The binder, a nanobody, covers a largely helical surface of a DUF479 domain-containing protein from a Saprospiraceae bacterium, where glutamates lie among nonpolar side chains. All structures and effects on binding described here come from computation rather than experiment.

Target: MNFLAHFLLVQHNESWIVGNYIADFIKGNAIYAYPADVQEGIRVHRAIDTFTDQHPVVLQGVRRLRERHSKYSPVLVDVYYDYVLSLHWDKYTDQELLDFTRSMYAVLESHAALLPESFQRRLELMIADDWLMRYTNLEGLEEAFHRIKRRASKPELFDRAVDSLLAHLPALEEEFQLFFPELMVEVEVTARERPGG

Starting binder: QVQLQESGGGLVQAGGSLRLSCAASGSKVENYVNGWYRQAPGKQRELVAAIVPTGRTLYANSVKGRFTISRDNAANTVYLQMNSLKPEDTAVYYCNVRTLKQILTGGGYWGQGTQVTVSS

The predicted pose of the binder on its target:
Amino acid sequence: MNFLAHFLLVQHNESWIVGNYIADFIKGNAIYAYPADVQEGIRVHRAIDTFTDQHPVVLQGVRRLRERHSKYSPVLVDVYYDYVLSLHWDKYTDQELLDFTRSMYAVLESHAALLPESFQRRLELMIADDWLMRYTNLEGLEEAFHRIKRRASKPELFDRAVDSLLAHLPALEEEFQLFFPELMVEVEVTARERPGG
Amino acid sequence: QVQLQESGGGLVQAGGSLRLSCAASGSKVENYVNGWYRQAPGKQRELVAAIVPTGRTLYANSVKGRFTISRDNAANTVYLQMNSLKPEDTAVYYCNVRTLKQILTGGGYWGQGTQVTVSS
Repeated sequence: MNFLAHFLLVQHNESWIVGNYIADFIKGNAIYAYPADVQEGIRVHRAIDTFTDQHPVVLQGVRRLRERHSKYSPVLVDVYYDYVLSLHWDKYTDQELLDFTRSMYAVLESHAALLPESFQRRLELMIADDWLMRYTNLEGLEEAFHRIKRRASKPELFDRAVDSLLAHLPALEEEFQLFFPELMVEVEVTARERPGG
Repeated sequence: QVQLQESGGGLVQAGGSLRLSCAASGSKVENYVNGWYRQAPGKQRELVAAIVPTGRTLYANSVKGRFTISRDNAANTVYLQMNSLKPEDTAVYYCNVRTLKQILTGGGYWGQGTQVTVSS
């Protein structure tokens, strides 16, 4: 799962939004440099990824892509799932997609002082380039894969990634609708909070 | 307008079993996420078990292997089979029904609760 799905799942807690933003870049004891509630958000981000990566339905989608995309098939499914979420957004929330993305940027900006300068610069780029909305359309996905493959050891394995999405979209949509409700409940169990009042 | 009525609570000795029922009216339970929650005195309410529209079930670690959530769509009723009960399971048990949209907001419909007391 990428930023759009992660932020939707943790939007009730601003410190968890911050934790989910930084989690992929924090290793070892570096987590302890952050407030306790941000540390919780990092752990929730990792739990979401673990649940997703081990899920039989998600693994079915990964296996389908392996012939063409090999070791990067999990990366493709992660990006595809944010796109599929955006297509079916109104099934999971009453919030407008654009308004949601703007509110997430505002939360991250309001907590920017908690972040090292490198993360503050990254946040400025994320907002300026509207990274959350890039996952919601095919042109934006092409740009996202171009950015991702620049750091890959075998960038050719991302070739035709959008074509693979379109070829398998009905199957990905079916898999997502089975998977995502389970993930939503799993995040609640992890949080141990009551569902509203 | 969904209304929920829990039943099946009571006093039972440790190691015993109870079956809780949550009868719903006003909507079909199969279209919702159904949950059983419990609240012990002085503690926060906790999710015990859930069943999603697809029928997949999830459980709190403290009850895995002992409790089973199920749904009878014809009776519009959700059940919690509780086996191998322990004194720690003593609580008021609540059923809850939520749409997918209500999972993230913590909304939905709640029953009034049923008391379960497990004696040593």

Numbering runs sequentially along each chain, not by an antibody scheme. Every edit is in the binder, and each design is compared with the working design, the best so far.

## Design 1

What is the verdict on V52I/G106A?

Result: Favourable, with better predicted binding. In CDR2, Ile52 rests against the target's Glu182 as valine did, while Ala106 in CDR3 grazes the target's Arg192. Slightly more nonpolar bulk may help, though neither edit is tested alone. Both enter the working design.

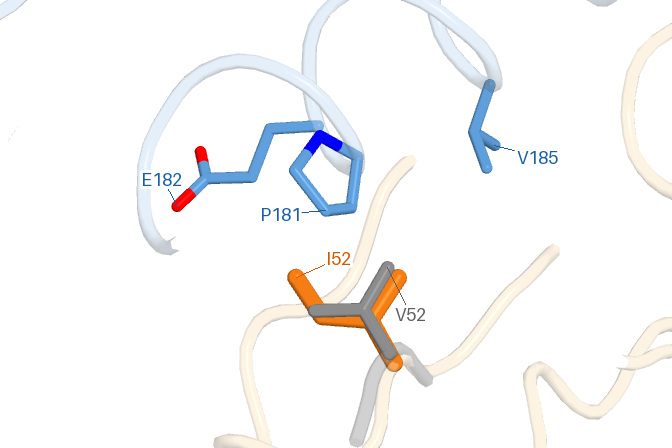
V52I near Pro181, Glu182 and Val185, with the old side chain gray, the new one orange and target residues blue. The close-ups each come from a single predicted structure, whose polar contacts are dashed; the text counts only contacts that most of the models share.

## Design 2

Does binding go down after L100I/L104V?

Result: No, it is predicted to stay level. In CDR3, Ile100 trades the target's Lys91 for Met184, and Val104 trades Met184 for Gln11. This patch seems to tolerate reshuffled nonpolar side chains, but neither edit is kept.

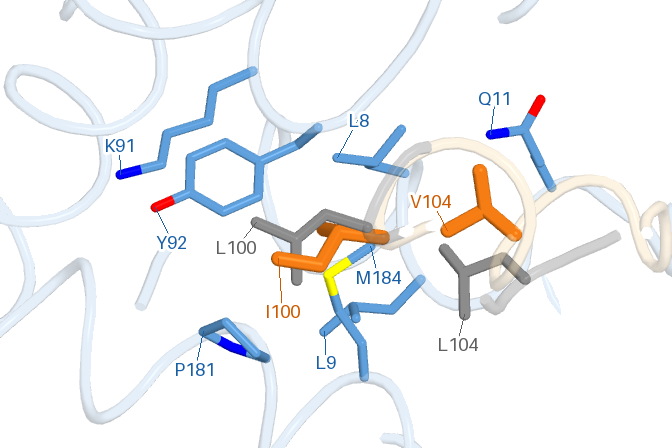
L100I/L104V among the target's Leu8, Leu9, Gln11, Lys91, Tyr92, Pro181 and Met184.

## Design 3

How does I52E/K101H compare with the working design?

Result: It is predicted to bind far worse, and no reliable pose emerges. Glu52 would put negative charge beside the target's Glu182. Histidine, shorter and mostly neutral, would probably lose Lys101's salt bridge to the target's Asp94. Either could be responsible, and both are dropped.

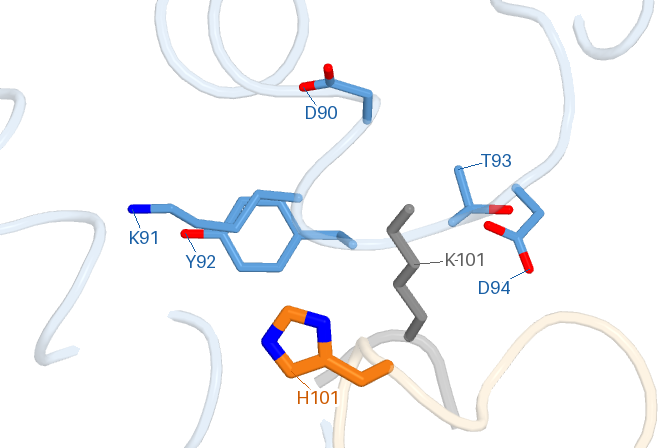
K101H laid onto the earlier design's pose, beside target residues Asp90 through Asp94.

## Design 4

Does T54I/A106L weaken or strengthen binding?

Result: It weakens predicted binding. Ile54 in CDR2 and Leu106 now press against the target's Leu178 and Arg192, respectively, which their predecessors only brushed. These closer contacts do not explain the loss, and the working design stands.

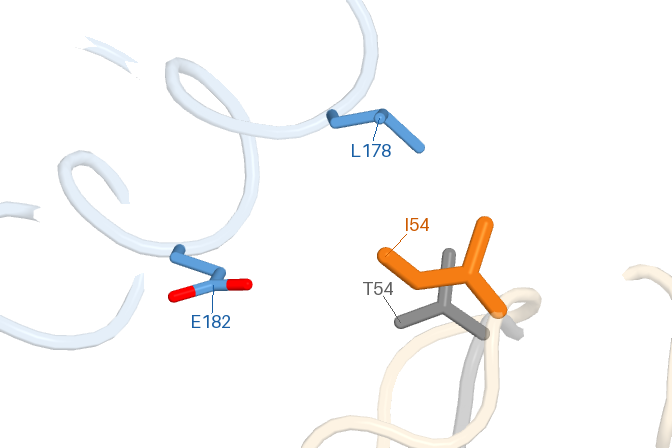
T54I beside the target's Leu178 and Glu182.

## Design 5

What happens to binding if we introduce V33A/R98L?

Result: Predicted binding drops sharply, leaving no trustworthy pose. Val33 in CDR1 only grazed the target's Val185, whereas Arg98 in CDR3 formed a salt bridge with the target's Glu188. Losing that charge pair is the likelier cause, though unproven. The edits are discarded.

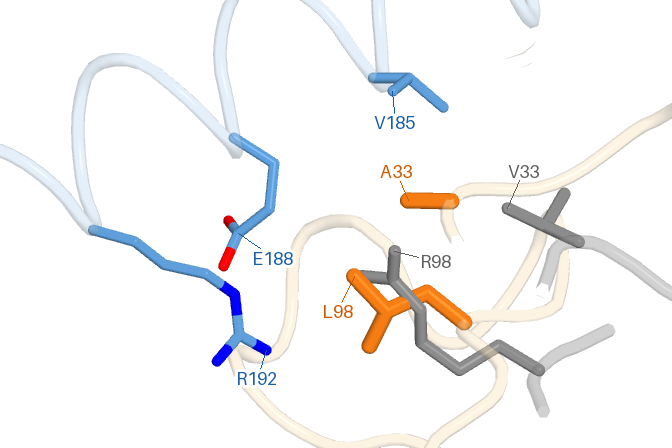
V33A/R98L near the target's Val185, Glu188 and Arg192.

## Design 6

What is the verdict on R98K/I103V?

Result: Favourable, as modelled binding improves. Lys98 retains the positive charge but only just reaches the target's Glu188 here. The smaller Val103 in CDR3 keeps isoleucine's contacts with the target's Met184 and Val185. The contacts leave the gain unexplained, but both edits join the working design.

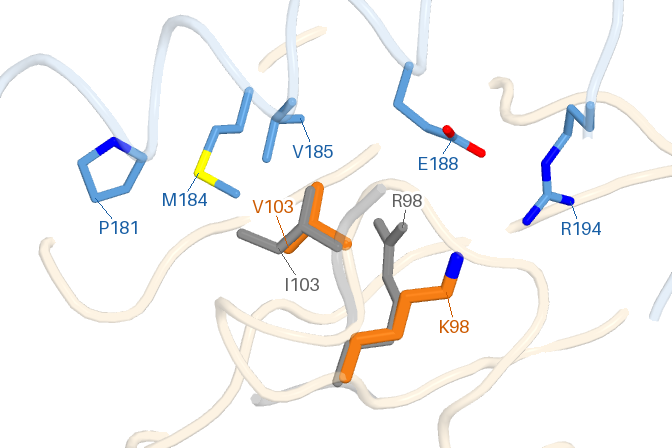
R98K/I103V with the target's Pro181, Met184, Val185, Glu188 and Arg194.

## Design 7

Does binding fall after I52R/A106R?

Result: Yes, it is predicted to fall steeply. Arg52 still lies against the target's Glu182 but forms no salt bridge, and Arg106 reaches the target's His12. Bringing long, charged side chains into the interface without pairing them may be costly. Neither is kept.

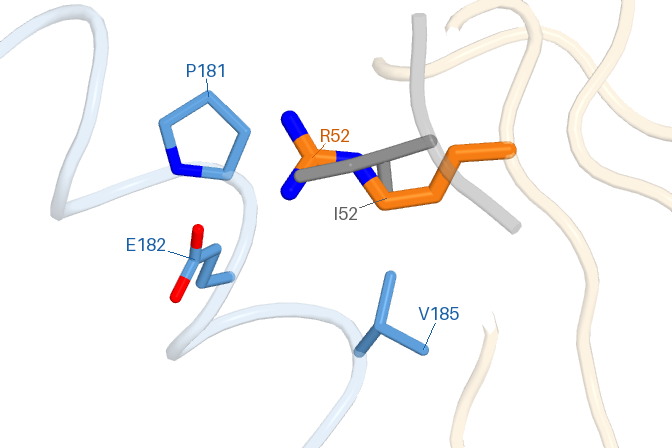
I52R beside the target's Pro181, Glu182 and Val185.

## Design 8

How does I52N/V103H measure up to the working design?

Result: Its predicted binding is much poorer, with no dependable pose. Ile52 sat against the target's Glu182, and Val103 against Met184 and Val185. Polar replacements plausibly suit those packing roles badly, although the blame cannot be divided. Both are dropped.

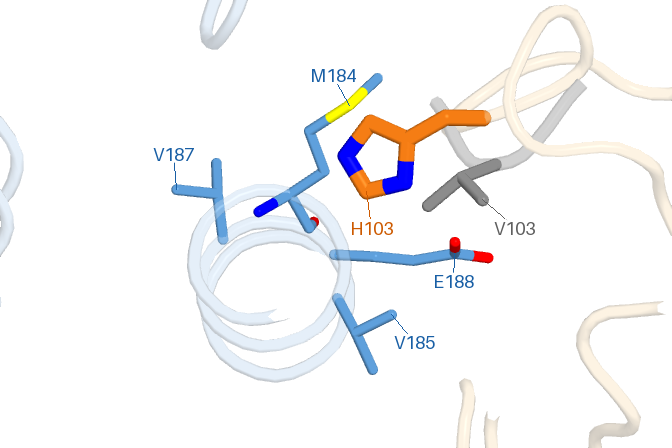
V103H near the target's Met184, Val185, Val187 and Glu188.

## Design 9

Does R56Y/L58S weaken or strengthen binding?

Result: It strengthens predicted binding. In CDR2, Tyr56 gives up arginine's salt bridge to the target's Glu182, but packs against Glu182 and Glu186 and hydrogen-bonds to the latter. Ser58 exchanges leucine's packing on Val185 and Glu186 for its own hydrogen bond to Glu186. Hydroxyl donors appear to suit this carboxylate. The binder's Leu104 also gains a backbone hydrogen bond to the target's Glu188. Both edits are carried forward.

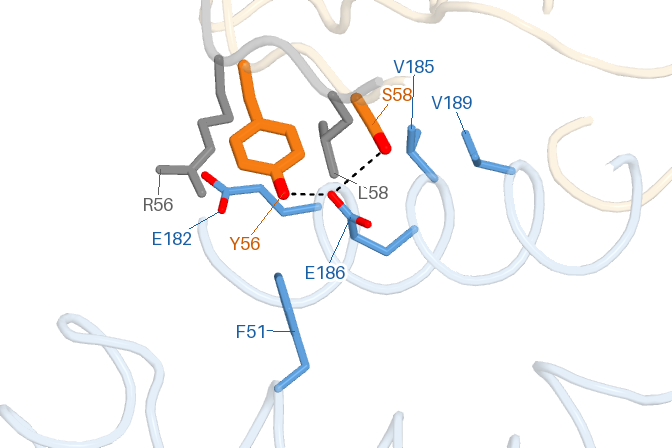
R56Y/L58S with the target's Phe51, Glu182, Val185, Glu186 and Val189.

## Design 10

What happens to binding with Y56G/L100N?

Result: Computed binding decreases greatly. Gly56 loses tyrosine's hold on the target's Glu182 and Glu186. Asn100 keeps Pro181 but loses leucine's contacts with Lys91, Tyr92 and Met184. Thinning the interface in both loops probably explains the drop, and the edits are discarded.

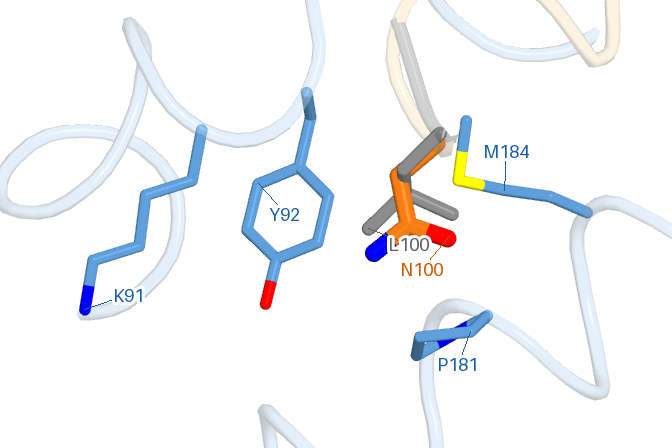
L100N among the target's Lys91, Tyr92, Pro181 and Met184.

## Design 11

What is the verdict on Y59Q/L104Y?

Result: Neutral, with predicted binding about unchanged. Position 59 in CDR2 skims the target's Val189 either way. Tyr104 preserves much of leucine's packing and hydrogen-bonds to the backbone of the target's Met184. That may offset lost bonds to the target's Glu188, including the salt bridge Lys98 makes in the working design. Neither edit is adopted.

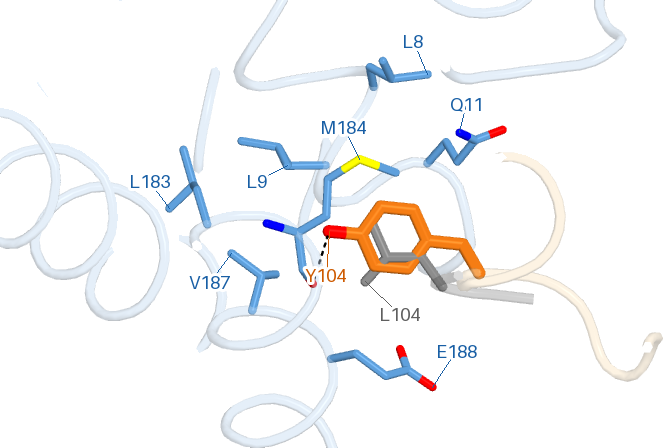
L104Y near the target's Leu8, Leu9, Gln11, Met184, Val187 and Glu188.

## Design 12

Does binding go down after I52L/L100H?

Result: No, it stays about level in the model. Leu52 keeps the target's Pro181 and Glu182 but loses Val185, while His100 retains only Pro181. The contacts do not explain this tolerance, but they caution against blaming Asn100 alone for design 10. The working design stands.

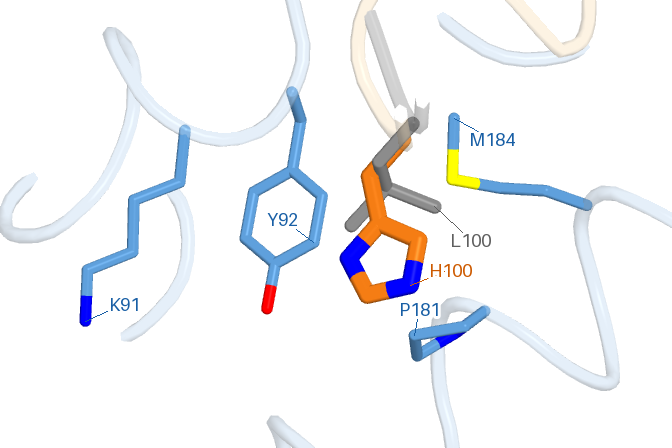
L100H among the target's Lys91, Tyr92, Pro181 and Met184.

## Design 13

How does S58Y/L104P compare with the working design?

Result: It is expected to bind far worse. Tyr58 packs against the target's Val185, Glu186 and Val189 but loses serine's hydrogen bond. Pro104 hardly reaches the target, giving up leucine's packing and its backbone bond to Glu188, which proline has no amide hydrogen to donate. Both changes may contribute, and neither is kept.

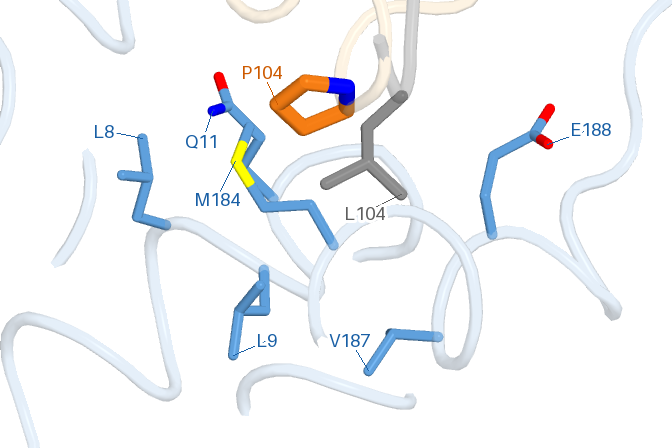
L104P near the target's Leu8, Leu9, Gln11, Met184, Val187 and Glu188.

## Design 14

Does S58L/V103A weaken or strengthen binding?

Result: It weakens modelled binding. Leu58 replaces the hydrogen bond to the target's Glu186 with packing. Ala103 keeps the target's Met184 but loses Glu188, and the binder's Leu104 also lets go of Glu188. The edits are dropped.

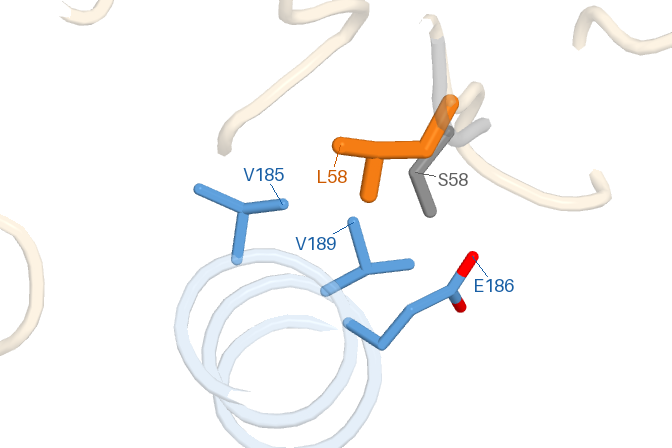
S58L beside the target's Val185, Glu186 and Val189.

## Design 15

What happens to binding if we introduce S58L/K98R?

Result: Predicted binding decreases. Arg98 pairs with the target's Glu188 just as lysine does, while Leu58 again forfeits the hydrogen bond to Glu186. Together with design 14, this suggests that serine matters at 58, though S58L is never tested alone. Neither edit is kept.

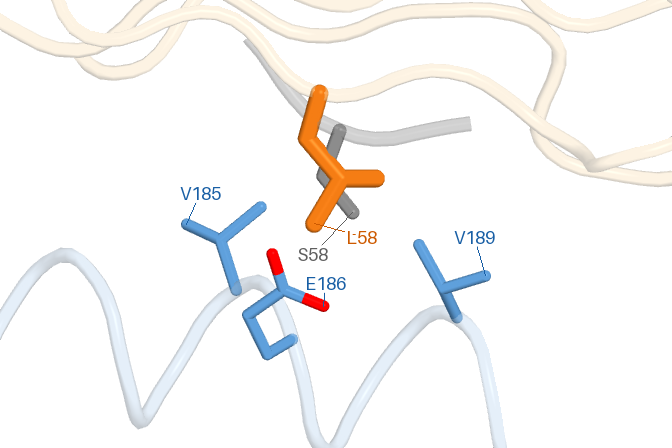
S58L with the target's Val185, Glu186 and Val189.

## What this target wants

The best overall is design 9, carrying V52I/R56Y/L58S/R98K/I103V/G106A. It has a confidently modelled interface and is predicted to bind far better than the starting binder.

Final binder: QVQLQESGGGLVQAGGSLRLSCAASGSKVENYVNGWYRQAPGKQRELVAAIIPTGYTSYANSVKGRFTISRDNAANTVYLQMNSLKPEDTAVYYCNVKTLKQVLTAGGYWGQGTQVTVSS

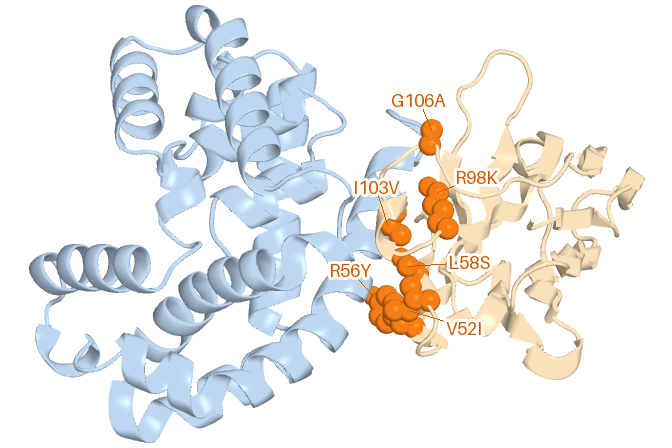
The final complex, with the target pale blue, the binder pale orange and side chains that differ from the start as orange spheres.

The predictions favor giving the target's acidic residues suitable partners: hydroxyls from Tyr56 and Ser58 for Glu186, Lys98's positive charge and a hydrogen bond from framework Tyr37 for Glu188, and Lys101 for Asp94.

Between these, they favor moderately sized nonpolar side chains. The binder's Ile52 covers the target's Pro181, Glu182 and Val185, while Leu100, Val103 and Leu104 gather around Met184. Leucine appears tolerable at 52, isoleucine or histidine at 100, and valine or tyrosine at 104.

Because edits came in pairs, the warnings are inferences. The predictions argue against charged or polar residues at 52, glycine at 56, bulk at 58 or 106, histidine at 103, proline at 104, and removing the positive charge at 98 or 101.